Minibinder design against a PTS EIIA type-2 domain

A protein surface that mixes greasy side chains with acidic and basic ones poses a double problem: a binder has to cover the nonpolar parts without stranding charged groups away from water or a partner. The site here is such a surface, on a PTS EIIA type-2 domain-containing protein from unclassified Candidatus Epulonipiscium. The binder has 64 residues and meets it with two helices.

Target sequence: MSDLIVKDLVCLKLKASDKTDAIRQMAKLIEKQGRLESYEEYVKSVLDRENEFSTNMGMGIAIPHGKSASVKVPTVAFAKVKKAMDWGEDDDPINMIFLLAVPGNDETNANEHLRILAALSRKLIHDEFRESLLKAKNENTIVSIISSVL

Starting binder sequence: NEEEEEEEEEEEERERRELIEIFFDLAEEIRSFLKKNGGDPKVVRFFEKVLRHILSELLEYLSQ

All structures and effects on binding described here are computed from a modelled interface, not measured. Each variant carries mutations in the binder and is compared with the baseline, the best design up to that point.

A quick pass on Glu18→Phe with Glu57→Asp suggests no change in predicted binding. Phe18 still touches target Asn111 but gives up the hydrogen bond to it and the salt bridge to target Arg115. Asp57 keeps the hydrogen bond to target His113, leaves target Leu114 and pairs with target Arg49. Binder Glu15 also loses its contacts. Gains and losses may cancel, and the baseline stays.

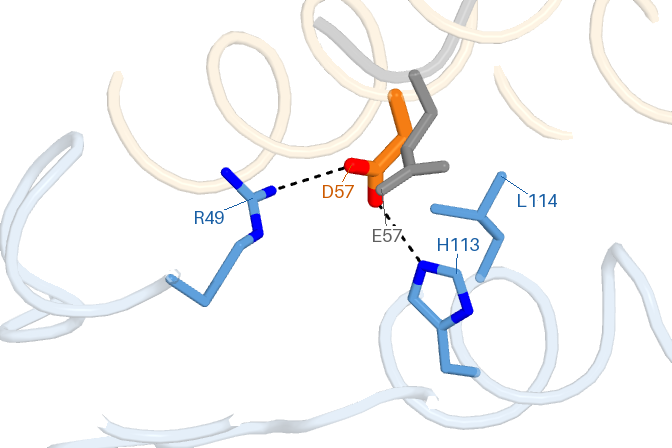
Glu57→Asp, with the old side chain in gray, the new one in orange and target Arg49, His113 and Leu114 in blue. The close-ups each come from a single predicted structure, whose polar contacts are dashed; only those that persist from model to model count as bonds in the text.

The variant with Glu18→Tyr and Val50→Arg is expected to bind far less tightly than the baseline. It has no reliable modelled placement on the target, so its contacts are unknown. Val50 ordinarily sits against target Leu117 and Ser121, where a long, charged side chain plausibly does not fit, though Tyr18 may share the blame.

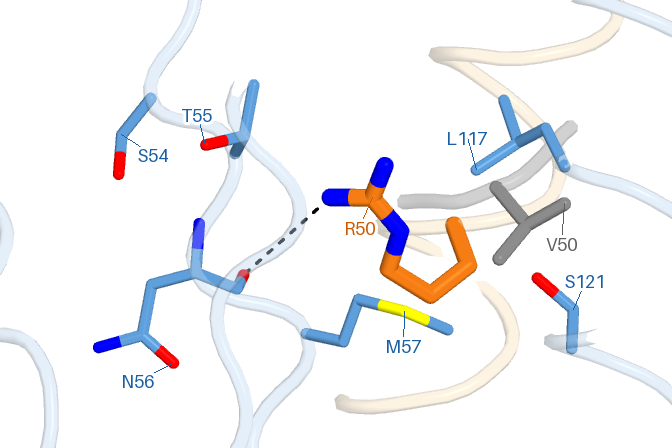
Val50→Arg near target Met57, Leu117 and Ser121.

With Glu29→Leu, binding drops, per the model. Both side chains lie against target Arg122, but only glutamate forms a salt bridge with it. The charge pair appears to be worth more here than nonpolar contact alone, and Glu29 stays.

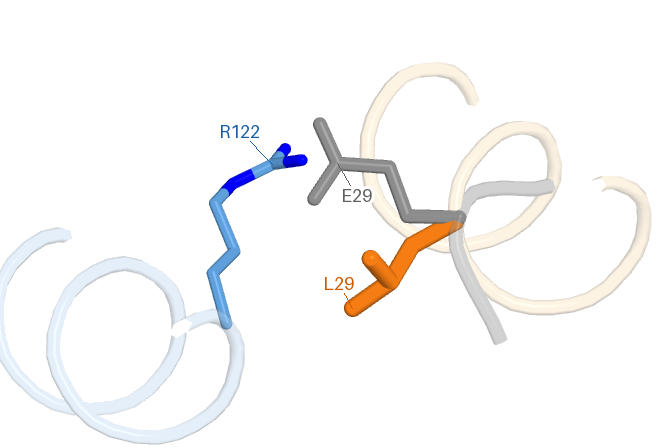
Glu29→Leu beside target Arg122.

The Leu19→Ala variant's predicted affinity is higher than the baseline's. Leu19, in the first helix, presses on target Asn111 and Leu114, whereas alanine only grazes them, and binder Ile22 now reaches target Leu114. Removing bulk may let the helix settle more comfortably. Ala19 is carried forward.

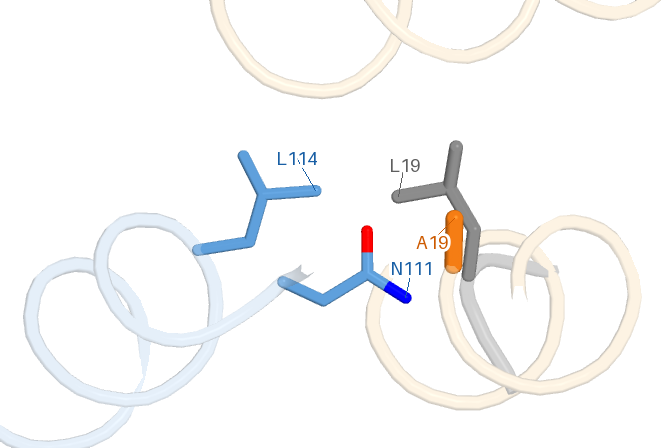
Leu19→Ala beside target Asn111 and Leu114.

In silico, Glu11→Arg with Lys49→Arg should raise affinity. At binder position 11, an acid that skirted target Glu107 becomes a base that pairs with it. Binder Arg49, in the second helix, keeps lysine's hydrogen bond to the target Asn56 backbone and its contact with target Met57, and adds salt bridges to target Asp90 and Asp92. Both mutations suit these acidic loops, but their shares cannot be separated. Both join the baseline.

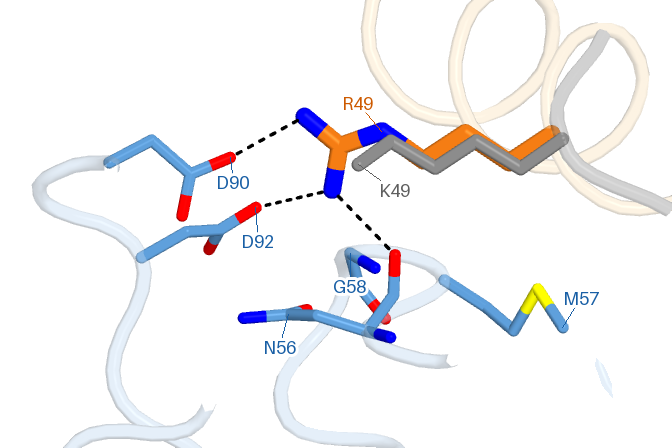
Lys49→Arg among target Asn56, Met57, Asp90 and Asp92.

A quick pass on Phe47→Ala with Val50→Tyr predicts a large loss of binding. Ala47 cannot reach target Ile125 as phenylalanine does. Tyr50 keeps target Met57 and Ser121 but trades target Leu117 for Ile63 and Leu124, while binder Lys42 and Phe46 lose some packing. As with arginine at position 50, crowding is a reasonable inference, although the missing Phe47 ring could also matter. Neither mutation is kept.

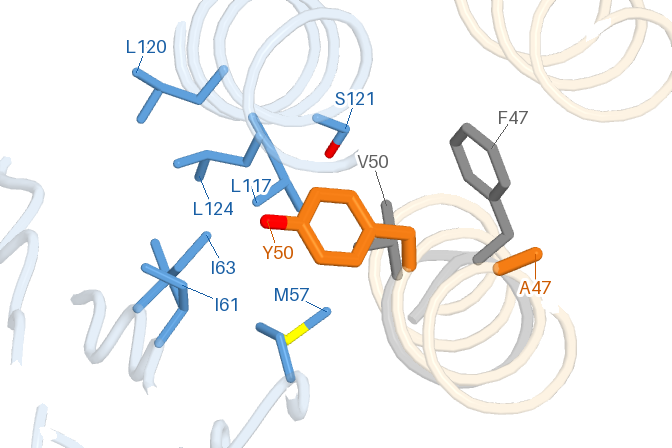
Val50→Tyr and Phe47→Ala with target Met57, Ile63, Leu117, Ser121 and Leu124.

The variant with Arg11→Leu and Arg49→Met is predicted to bind less tightly than the baseline. Leu11 has no lasting contact with the target. Met49 still lies on target Met57, but the backbone hydrogen bond and the salt bridges are gone. This supports the idea that the arginines, taken together, help through polar interactions, and both stay.

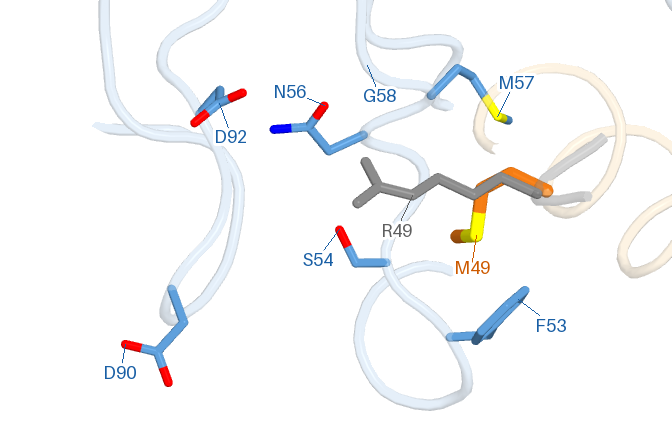
Arg49→Met among target Asn56, Met57, Asp90 and Asp92.

With Lys42→Tyr, modelled binding holds steady. The ring rests on target Met59, much as lysine does, and adds no new partner. Either side chain seems adequate for this contact, and the baseline keeps Lys42.

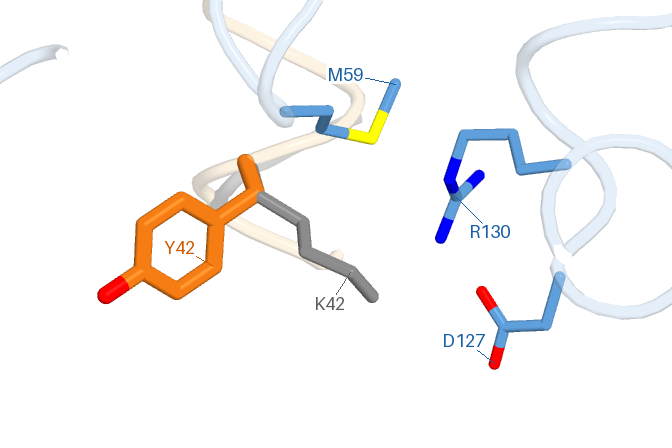
Lys42→Tyr near target Met59, Asp127 and Arg130.

For Ala19→Leu with Arg45→Ile, computed affinity is lower than the baseline's. The restored leucine only brushes target Asn111 and Leu114, and binder Ile22 comes away from target Leu114, reversing the earlier gain. Ile45 exchanges a salt bridge to target Asp92 for a glancing contact with target Met57, and binder Phe47 loses target Ile125. The result fits the preference for alanine at 19, though the lost charge pair may contribute. Both mutations are dropped.

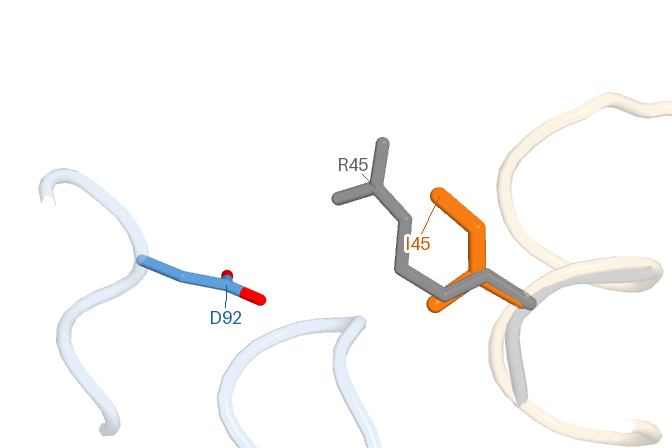
Arg45→Ile beside target Asp92.

In silico, Ser32→Glu with His53→Asn should leave affinity about the same. Binder position 32 makes no stable target contact in either form. His53 packs among target Phe53, Thr55, Met57 and His65 and hydrogen bonds to the target Ser54 backbone. The smaller Asn53 keeps only Met57 from that set but gains a hydrogen bond to target Arg49. Binder Ile54 gains target Ala118 while some other packing fades. The exchange looks even, and the baseline stands.

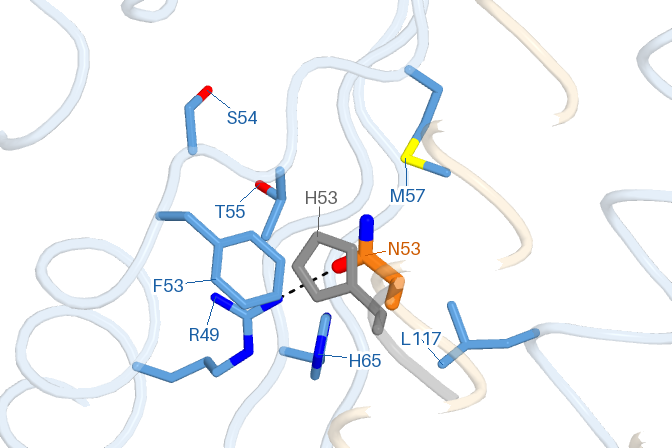
His53→Asn among target Arg49, Phe53, Ser54, Thr55, Met57 and His65.

A quick pass on His53→Asn with Glu57→Asp points to stronger predicted binding. Asn53 again hydrogen bonds to target Arg49, this time touching both target Phe53 and Met57. Asp57 retains the baseline glutamate's salt bridge to target Arg49, shifts its hydrogen bond from target His113 to His65 and leaves target Leu114. Binder Ile54 again meets target Ala118, while Glu18 loses a hydrogen bond, Lys42 loses packing and Glu60 no longer sits close to the like-charged target Glu52.

Each mutation has already appeared, with a different partner, in a neutral variant. They lie one helical turn apart, so shortening both may allow a fit that neither achieves separately. Both are carried forward.

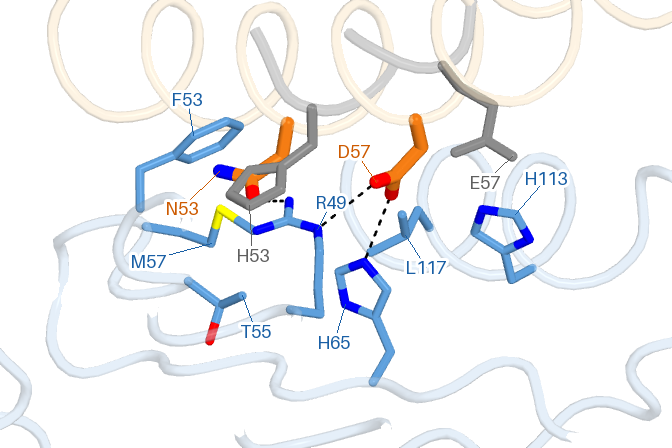
His53→Asn and Glu57→Asp with target Arg49, Phe53, Met57, His65 and His113.

The Ser56→Val variant is expected to bind about as well as the baseline. Serine touches target Phe53, and valine extends that contact to target Arg49 and Glu52. Binder Asn53 and Asp57 also gain contacts, but binder Arg49 loses its salt bridge to target Asp92, which may offset the additions. Ser56 stays.

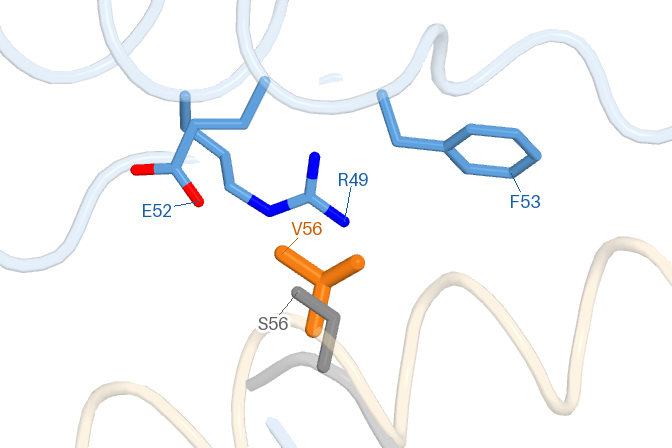
Ser56→Val beside target Arg49, Glu52 and Phe53.

With Lys42→Leu and Phe46→Leu, binding falls, per the model. Leu42 makes firmer contact with target Met59. Phe46, however, spans target Met57, Met59, Ser121, Leu124 and Ile125, of which leucine reaches only Met59 and Leu124. Poorer coverage of this largely nonpolar patch is the likelier cause, though neither mutation is tested alone. The baseline is unchanged.

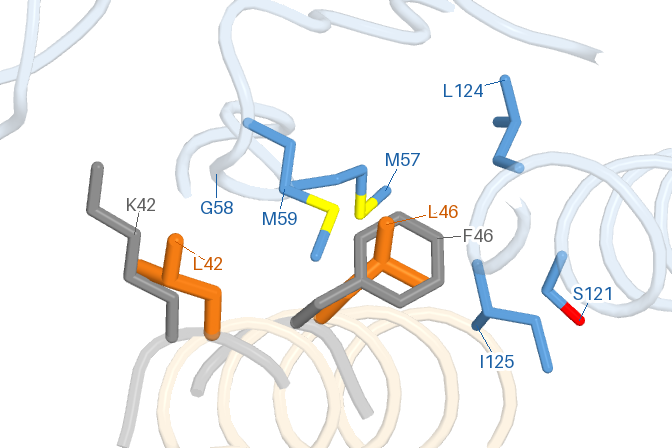
Phe46→Leu and Lys42→Leu with target Met57, Met59, Ser121, Leu124 and Ile125.

For Arg45→Tyr with Arg49→Gln, predicted affinity is lower than the baseline's. Arg45 has only marginal contacts in this baseline, and tyrosine adds packing on target Met57 and Gly58 and a hydrogen bond to target Asp91. Gln49 keeps target Met57 but loses the hydrogen bonds to target Asn56 and the salt bridges to target Glu89 and Asp92. The tyrosine apparently cannot make up for that network, and neither mutation is kept.

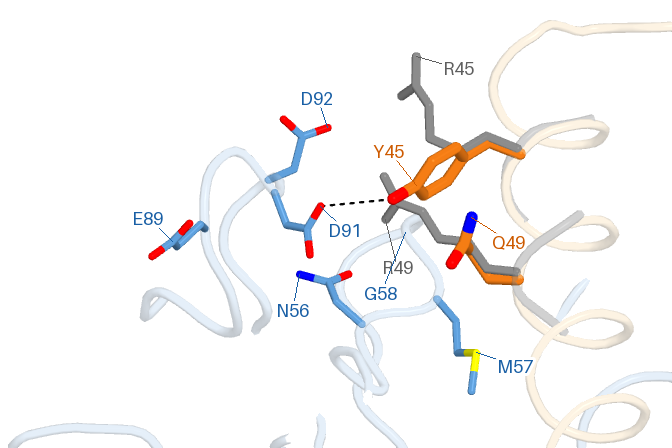
Arg49→Gln and Arg45→Tyr with target Asn56, Met57, Gly58, Glu89, Asp91 and Asp92.

In silico, Glu13→Gln with Ala27→Arg should not alter affinity. Neither of these first-helix positions engages the target before or after, which probably explains why the changes in charge matter little. Binder Asp57 picks up a hydrogen bond to target His113 without evident benefit, and the baseline stands.

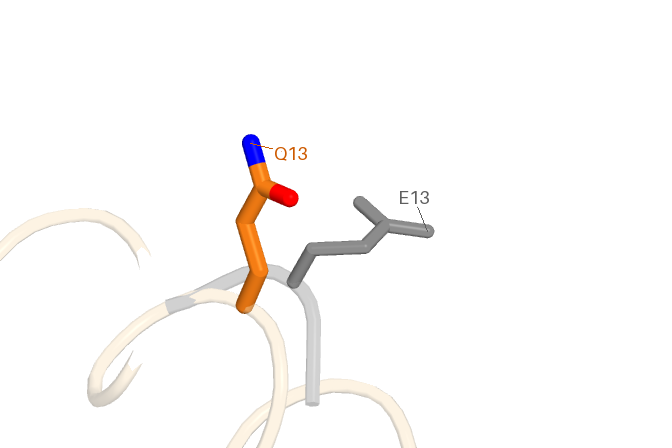
Glu13→Gln, with no target residue near enough to draw.

A quick pass on Glu3→Tyr suggests it is neutral for predicted binding. The position lies near the binder's N-terminus, where neither side chain holds a contact with the target. Glu3 stays.

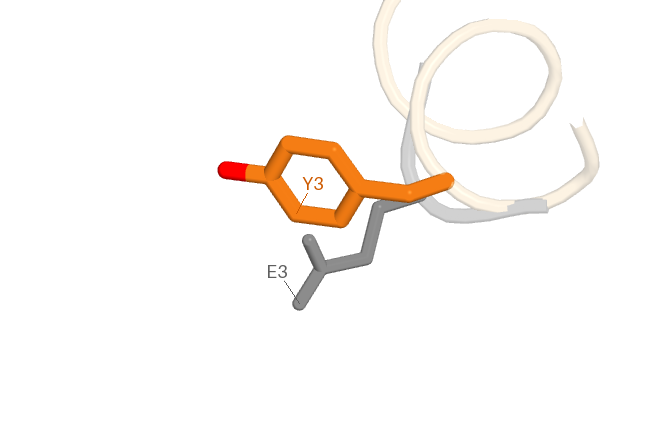
Glu3→Tyr, with no target residue near enough to draw.

The best design overall carries Glu11→Arg, Leu19→Ala, Lys49→Arg, His53→Asn and Glu57→Asp. It is predicted to bind far better than the starting design, and its interface is modelled with confidence.

Final binder sequence: NEEEEEEEEEREERERREAIEIFFDLAEEIRSFLKKNGGDPKVVRFFERVLRNILSDLLEYLSQ

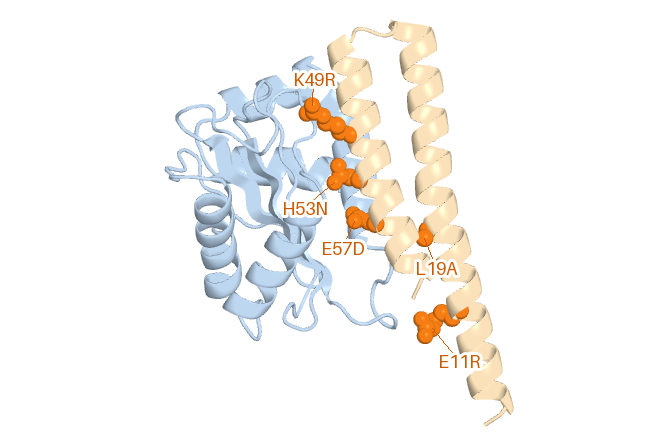
The final complex, with the target in pale blue, the binder in pale orange and the side chains that differ from the start as orange spheres.

The predictions favor a nonpolar center with closely matched side chains. Binder Phe46 covers the patch formed by target Met57, Met59, Leu124 and Ile125, supported by binder Phe33, Val43 and Phe47. A compact Val50 sits on target Met57 and Ser121, while binder Ile22, Leu26 and Ile54 line the target helix from Leu114 to Arg122. Smaller residues are favored at three binder positions: alanine at 19, and asparagine at 53 together with aspartate at 57, a polar pair that engages target Arg49 and His65.

Around that center, the predictions favor complementary charge. Binder Glu29 pairs with target Arg122, binder Glu18 with target Arg115, and binder Arg49 links target Asn56 to the acidic loop holding Glu89 and Asp92. The case for binder Arg11 is weaker, since it is never changed alone and has no steady contact in the final model. Variants that remove the charge at binder position 29 or 49, restore leucine at 19, shrink Phe46 or Phe47, or put a large residue at 50 are all predicted to bind less well, with the last faring worst, although most of these mutations come paired with another. The substitutions tried at binder positions 3, 13, 27, 32 and 56, and tyrosine at 42, offer no predicted gain.